# Recognizing the calponin-homology domain of fimbrin-3 with a nanobody

A protein surface that mixes greasy and charged side chains poses a double problem: a binder must shield the nonpolar groups from water without stranding the polar ones beside them. This site on the calponin-homology domain of Arabidopsis thaliana fimbrin-3 is such a surface, with methionine, proline and phenylalanine among charged and amide-bearing neighbors.

Target sequence: CRDERCYRLWINSLGIESYVNNVFEDVRNGWILLEVVDKVYPGSVNWKQASKPPIKMPFRKVENCNQVVKIGKEMRFSLVNVAGNDIVQGNKKLILGFLWQLMRTHM

Starting nanobody: EVQLVESGGGLVQPGRSLTLSCAASGFTISDFEMGWYRQAPGKQRELVAAIDNGFIYYADSVKGRFTISRDNAKNSIYLQMNSLRPEDTALYYCAAYSREDPNLLYWGQGTQVTVSS

Structure prediction before any mutation:
Amino acid sequence: CRDERCYRLWINSLGIESYVNNVFEDVRNGWILLEVVDKVYPGSVNWKQASKPPIKMPFRKVENCNQVVKIGKEMRFSLVNVAGNDIVQGNKKLILGFLWQLMRTHM
Amino acid sequence: EVQLVESGGGLVQPGRSLTLSCAASGFTISDFEMGWYRQAPGKQRELVAAIDNGFIYYADSVKGRFTISRDNAKNSIYLQMNSLRPEDTALYYCAAYSREDPNLLYWGQGTQVTVSS
């Protein structure tokens, strides 16, 4: 399971509040990845620091994604030279790599 | 050549005030979301305040005490910090995020604020 459709179906099966129509676009605000991370590693997300969509200020998207990367590092994910802004930018390779590590951990 | 240069940090007693400044060069701040971050020893960097086209954000821990402002003529932003507490002790960073080019995120070197008796 290594393509957008496979990850989209998996994310939508987790029971998060959001619904994903396009993984690479919809995860860029960081909120959906925080929801996914909370399902995979319950209690890991500091929701007081997170911003719920719609997000008007780009720094809030970067902060959501910085938390995502921080939790990924706590989970011992391979995240060489990854910052939250890379997710905001829609870096497909990094997004897929992160999701693969989450799915593997969950399953 | 892009630079963000913070100033105004120092050692102050609890309850006192400081004003931090961030002067930008190499870009026009009106085209960017501007913000202040801080990082205390042993803690993660946190967003303190941000300003973008009239939208202003404050972290809950600083609401009512800190005020962000922008002076486009001086290409600078400011953070007025009132009623300072020991927990406000941190290295404070200026940051700029482009609305037009998501690859443009700039950081300053930081200015130290220490609140201690």

All structures here are computer models, and every binding effect is predicted from them rather than measured. Numbering is sequential along each chain and follows no antibody scheme.

At the start, the binder's E33, Y37, L47, A95, Y97 and L105 gather around F59, on a target helix. Binder F55 and Y57 cover M57 in the adjoining target loop, while binder P102 and N103 meet target Q89.

1. The first design swaps E to Y at position 33, which is predicted to weaken binding. This CDR1 glutamate lies against target M57, P58 and F59 and hydrogen-bonds to the F59 backbone. The tyrosine variant cannot be placed reliably, but a bulky ring is probably a poor substitute for a carboxylate there.

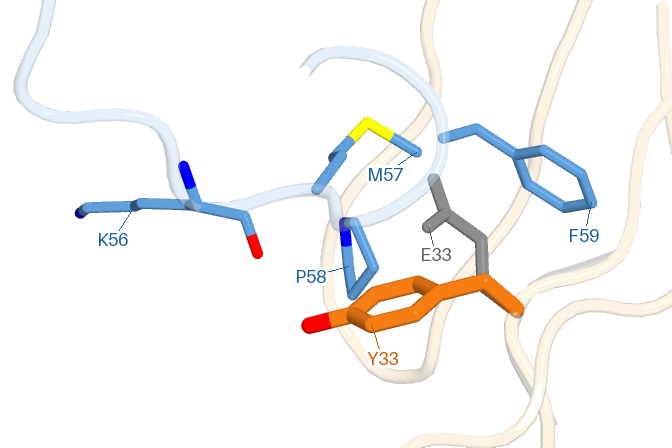
The swap of E to Y at position 33 is laid onto the earlier pose near target M57, P58 and F59, with the old side chain gray, the new one orange and target residues blue. The close-ups each come from a single predicted structure, whose polar contacts are dashed; some don't hold up in repeat predictions, and the text doesn't count them.

2. Swapping Y to D at position 57 and Y to V at position 97 is computed to be unfavorable. Binder Y57 touches target M57 and hydrogen-bonds to R60; binder Y97 touches target P58, F59 and V62 and hydrogen-bonds to N85. The new contacts are uncertain, and the cost cannot be divided between the two lost rings.

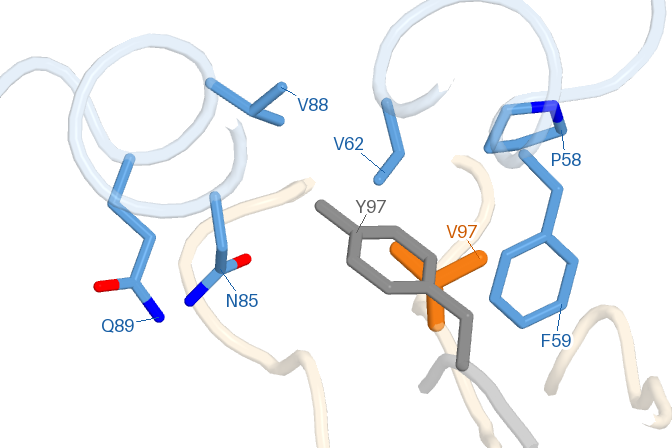
The swap of Y to V at position 97 is shown with target P58, F59, V62 and N85.

3. With F to D at position 55 and Y to F at position 97, predicted affinity is lower than for the start. Binder F55 rests on target K56 and M57. No dependable pose emerges, though aspartate may cover the methionine poorly, and phenylalanine lacks a hydroxyl to offer target N85. Either swap could be responsible.

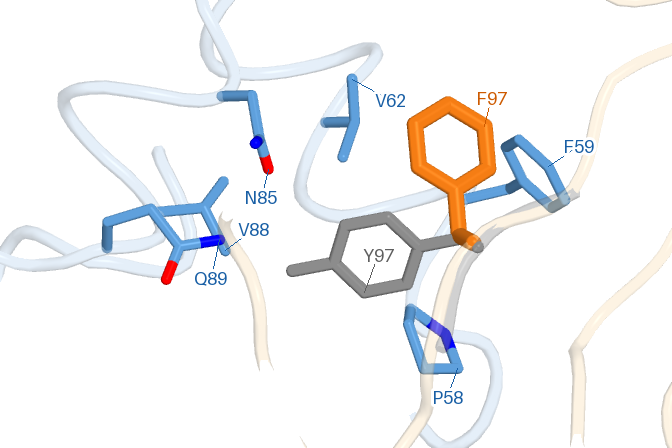
The swap of Y to F at position 97 is overlaid on the earlier pose beside target P58, F59 and N85.

4. A swap of E to F at position 33 is predicted to weaken binding, so the start remains the best design so far. The variant's placement is unresolved. Phenylalanine's side chain cannot hydrogen-bond to the target F59 backbone and, like tyrosine's, may be too broad for the space.

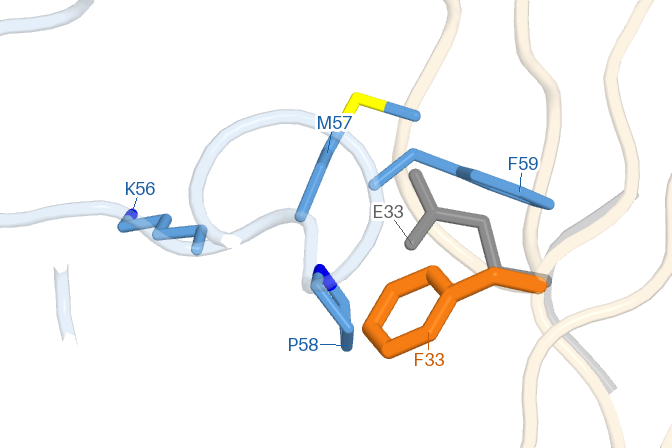
The swap of E to F at position 33 is overlaid on the earlier pose beside target K56 through F59.

5. This design combines F to L at position 55 with Y to I at position 97, and its predicted affinity is much higher. Binder L55 keeps the contacts with target K56 and M57. Binder I97 holds target P58 and F59 but gives up V62 and the N85 hydrogen bond, while binder P102 gains contact with target V88. Smaller aliphatic groups may let the surfaces settle together better, although neither swap can be credited alone. Both are carried forward in the best design so far.

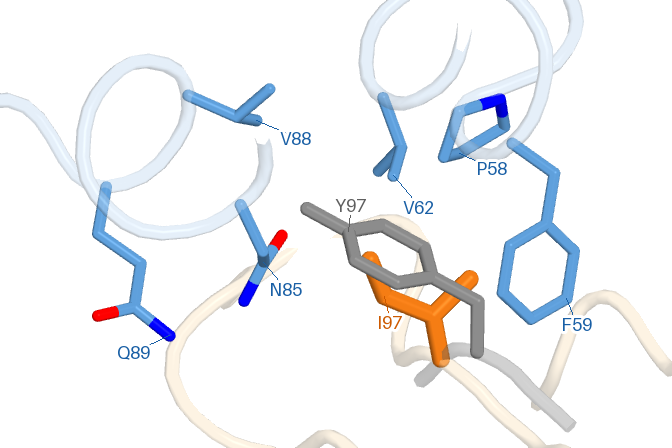
The swap of Y to I at position 97 appears with target P58, F59, V62, N85 and V88.

6. On this new background, E to F at position 33 is computed to be strongly unfavorable. The glutamate still spans target M57, P58 and F59 and still bonds to the backbone, and replacing it again leaves no trustworthy pose. The swaps at positions 55 and 97 apparently do not make it dispensable.

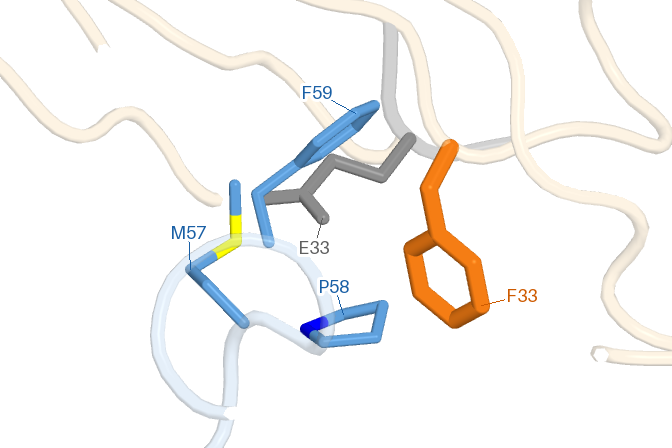
Target M57, P58 and F59 are drawn around the swap of E to F at position 33.

7. Pairing E to D at position 33 with P to G at position 102 is predicted to weaken binding greatly. The resulting interface is uncertain. Aspartate keeps the charge but may fall short of the target F59 backbone, while glycine removes the ring that meets target V88 and Q89 and probably loosens CDR3.

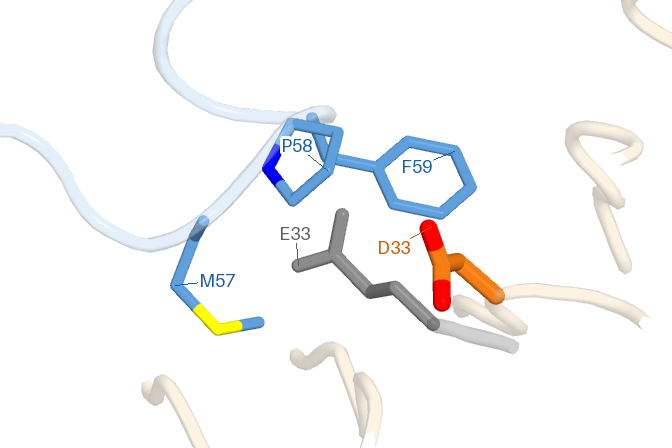
The swap of E to D at position 33 is shown with target M57, P58 and F59.

8. Predicted affinity is much lower after swapping G to N at position 35. The binder's glycine only grazes target F59, and the asparagine variant has no reliable placement. The absence of a side chain may be what leaves room for the target's ring.

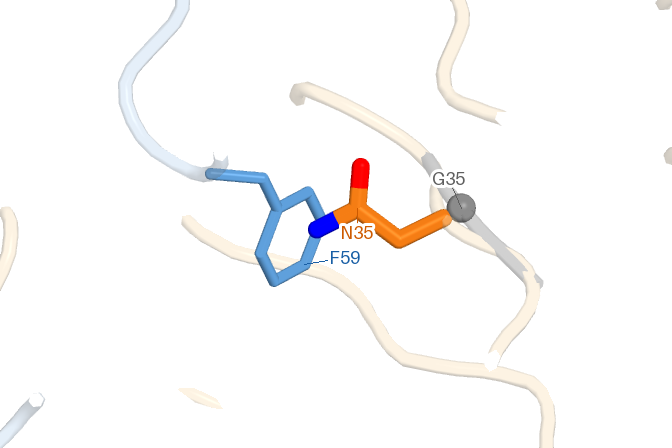
The swap of G to N at position 35 is laid onto the earlier pose next to target F59.

9. Swapping Y to R at position 57 is computed to be highly unfavorable. The tyrosine lies along target M57 and R60. Where arginine would sit is unclear, but it removes an aromatic face and could bring like charges together at target R60.

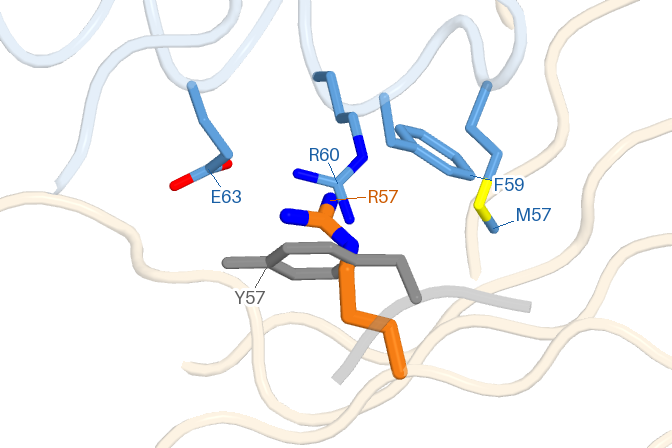
The swap of Y to R at position 57 appears with target M57, F59, R60 and E63.

10. A swap of N to S at position 103 is predicted to strengthen binding. Both residues touch target Q89, so the contacts do not explain the gain; the smaller serine may simply suit this part of CDR3. S103 joins L55 and I97 in the best design so far.

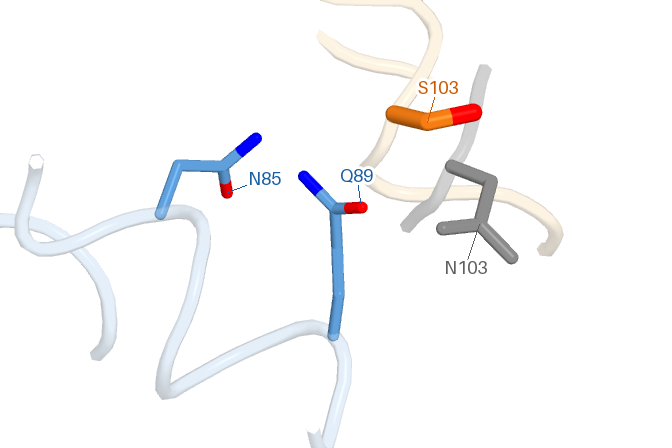
Target N85 and Q89 are drawn beside the swap of N to S at position 103.

11. With Y to E at position 57, predicted affinity is far lower. Glutamate keeps contact with target M57 and R60 and even forms a salt bridge to R60, but binder P102 loses contact with target Q89. Ion pairs must compete with water, and this one apparently does not repay the loss of tyrosine's broad ring.

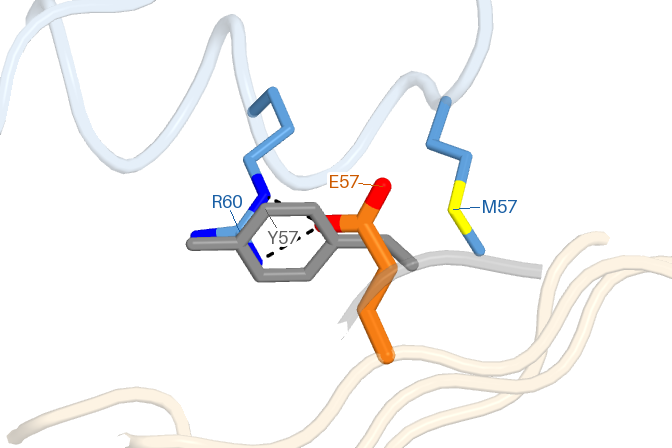
The swap of Y to E at position 57 is shown with target M57 and R60.

12. Swapping I to L at position 51 is computed to be unfavorable. Either side chain merely brushes target M57, so the interface offers no clear reason. The altered branching might affect how CDR2 is supported.

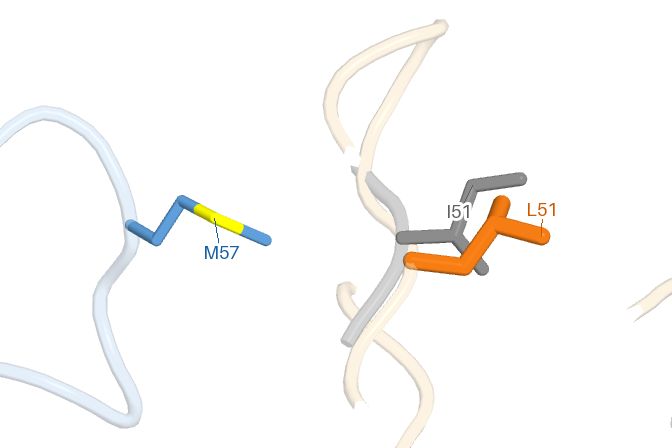
The swap of I to L at position 51 appears beside target M57.

13. This design joins I to L at position 51 with I to V at position 97, and is predicted to weaken binding sharply. Position 51 stays marginal to target M57, but binder V97 retains only target F59, losing P58. Since the leucine swap alone costs less, isoleucine's extra carbon at position 97 probably supplies useful packing.

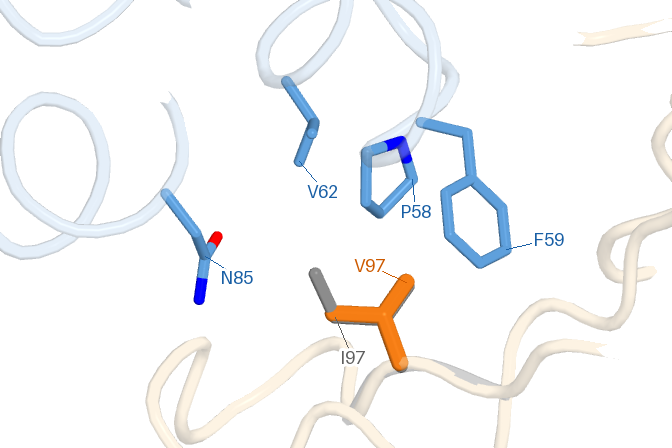
The swap of I to V at position 97 is shown with target P58, F59, V62 and N85.

14. Together, A to I at position 50 and P to M at position 102 are computed to be very unfavorable. Where alanine skims target M57 and F59, isoleucine presses on both and on R60. Methionine keeps target V88 and reaches P58, but loses proline's Q89 contact and backbone hydrogen bond to N85. Crowding or a changed loop shape could outweigh the added contacts.

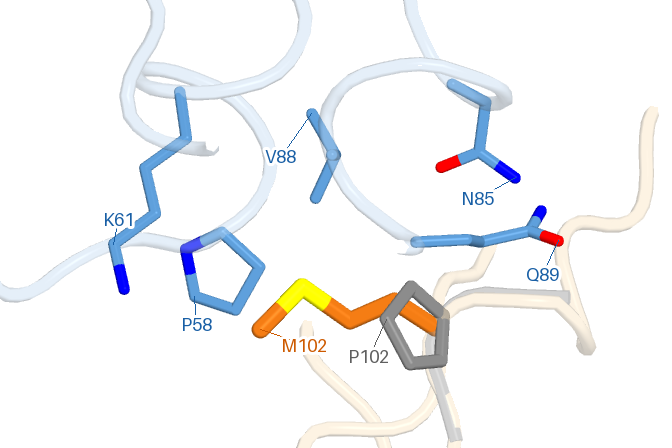
Target P58, N85, V88 and Q89 are drawn around the swap of P to M at position 102.

15. Swapping E to N at position 33 and G to I at position 35 gives much lower predicted affinity. No convincing pose results. One swap neutralizes the group bonded to the target F59 backbone and the other adds bulk near the same residue, so both are plausible causes.

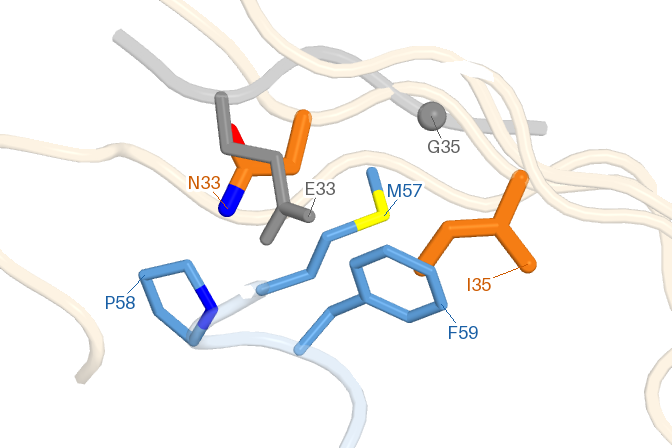
The swaps of E to N at position 33 and G to I at position 35 appear with target M57, P58 and F59.

16. A design with E to M at position 33 and I to M at position 97 is predicted to weaken binding severely. Both original residues touch target P58 and F59; the methionines cannot be located with confidence. Losing the carboxylate may matter, as may trading a branched side chain for a flexible one.

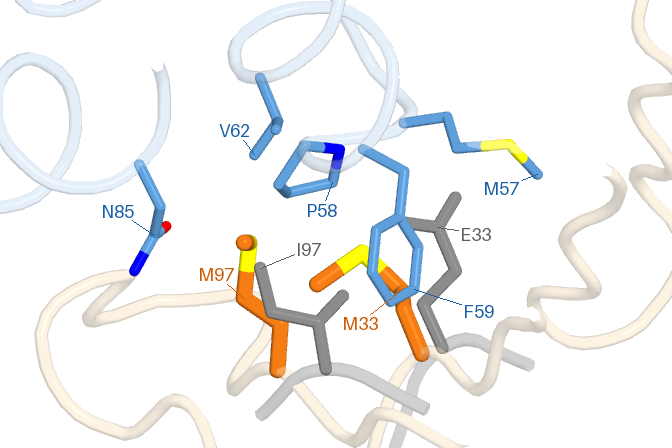
The swaps of E to M at position 33 and I to M at position 97 appear with target M57, P58, F59 and V62.

17. Swapping Y to I at position 57 is computed to be strongly unfavorable. Tyrosine's contacts with target M57 and R60 give way to an uncertain arrangement. Alongside the arginine and glutamate results, this suggests that neither charge nor hydrophobicity alone replaces tyrosine's shape and reach.

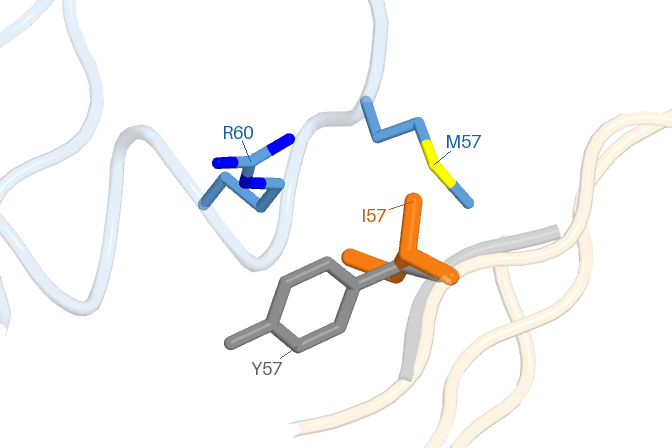
The swap of Y to I at position 57 is laid onto the earlier pose beside target M57 and R60.

The best design overall is design 10, with much higher predicted affinity than the start and a confidently modelled interface. It carries F to L at position 55, Y to I at position 97 and N to S at position 103.

Final sequence: EVQLVESGGGLVQPGRSLTLSCAASGFTISDFEMGWYRQAPGKQRELVAAIDNGLIYYADSVKGRFTISRDNAKNSIYLQMNSLRPEDTALYYCAAISREDPSLLYWGQGTQVTVSS

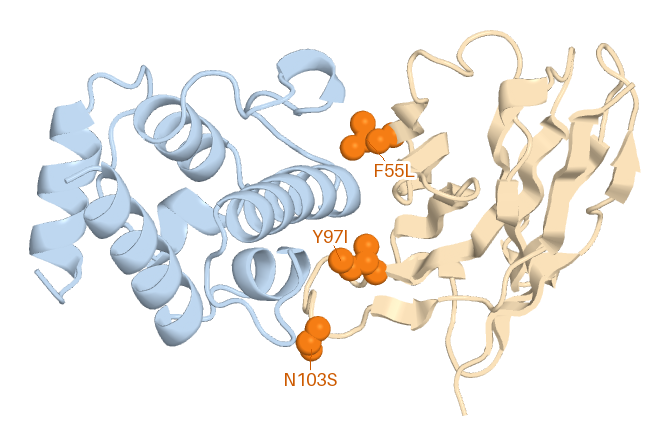
The final complex shows the target in pale blue and the binder in pale orange, with side chains that differ from the start as orange spheres.

The predictions favor a binder that encloses target F59 without crowding it. Binder Y37, L47, A95, I97 and L105 supply the walls, small residues at positions 35 and 50 appear to leave room, and E33 bonds to the target backbone. Binder Y37 also hydrogen-bonds to target E63, and binder Q44 touches target K70, though these framework positions are untested.

Around this core, the predictions favor tyrosine at position 57 against target M57 and R60, and the aliphatic pairing of leucine at 55 with isoleucine at 97. They also prefer isoleucine at 51 and, facing target Q89, proline at 102 followed by a small polar serine. They argue against replacing binder E33 or Y57, filling position 35 or shortening I97, and against assuming that an added contact or salt bridge is an improvement.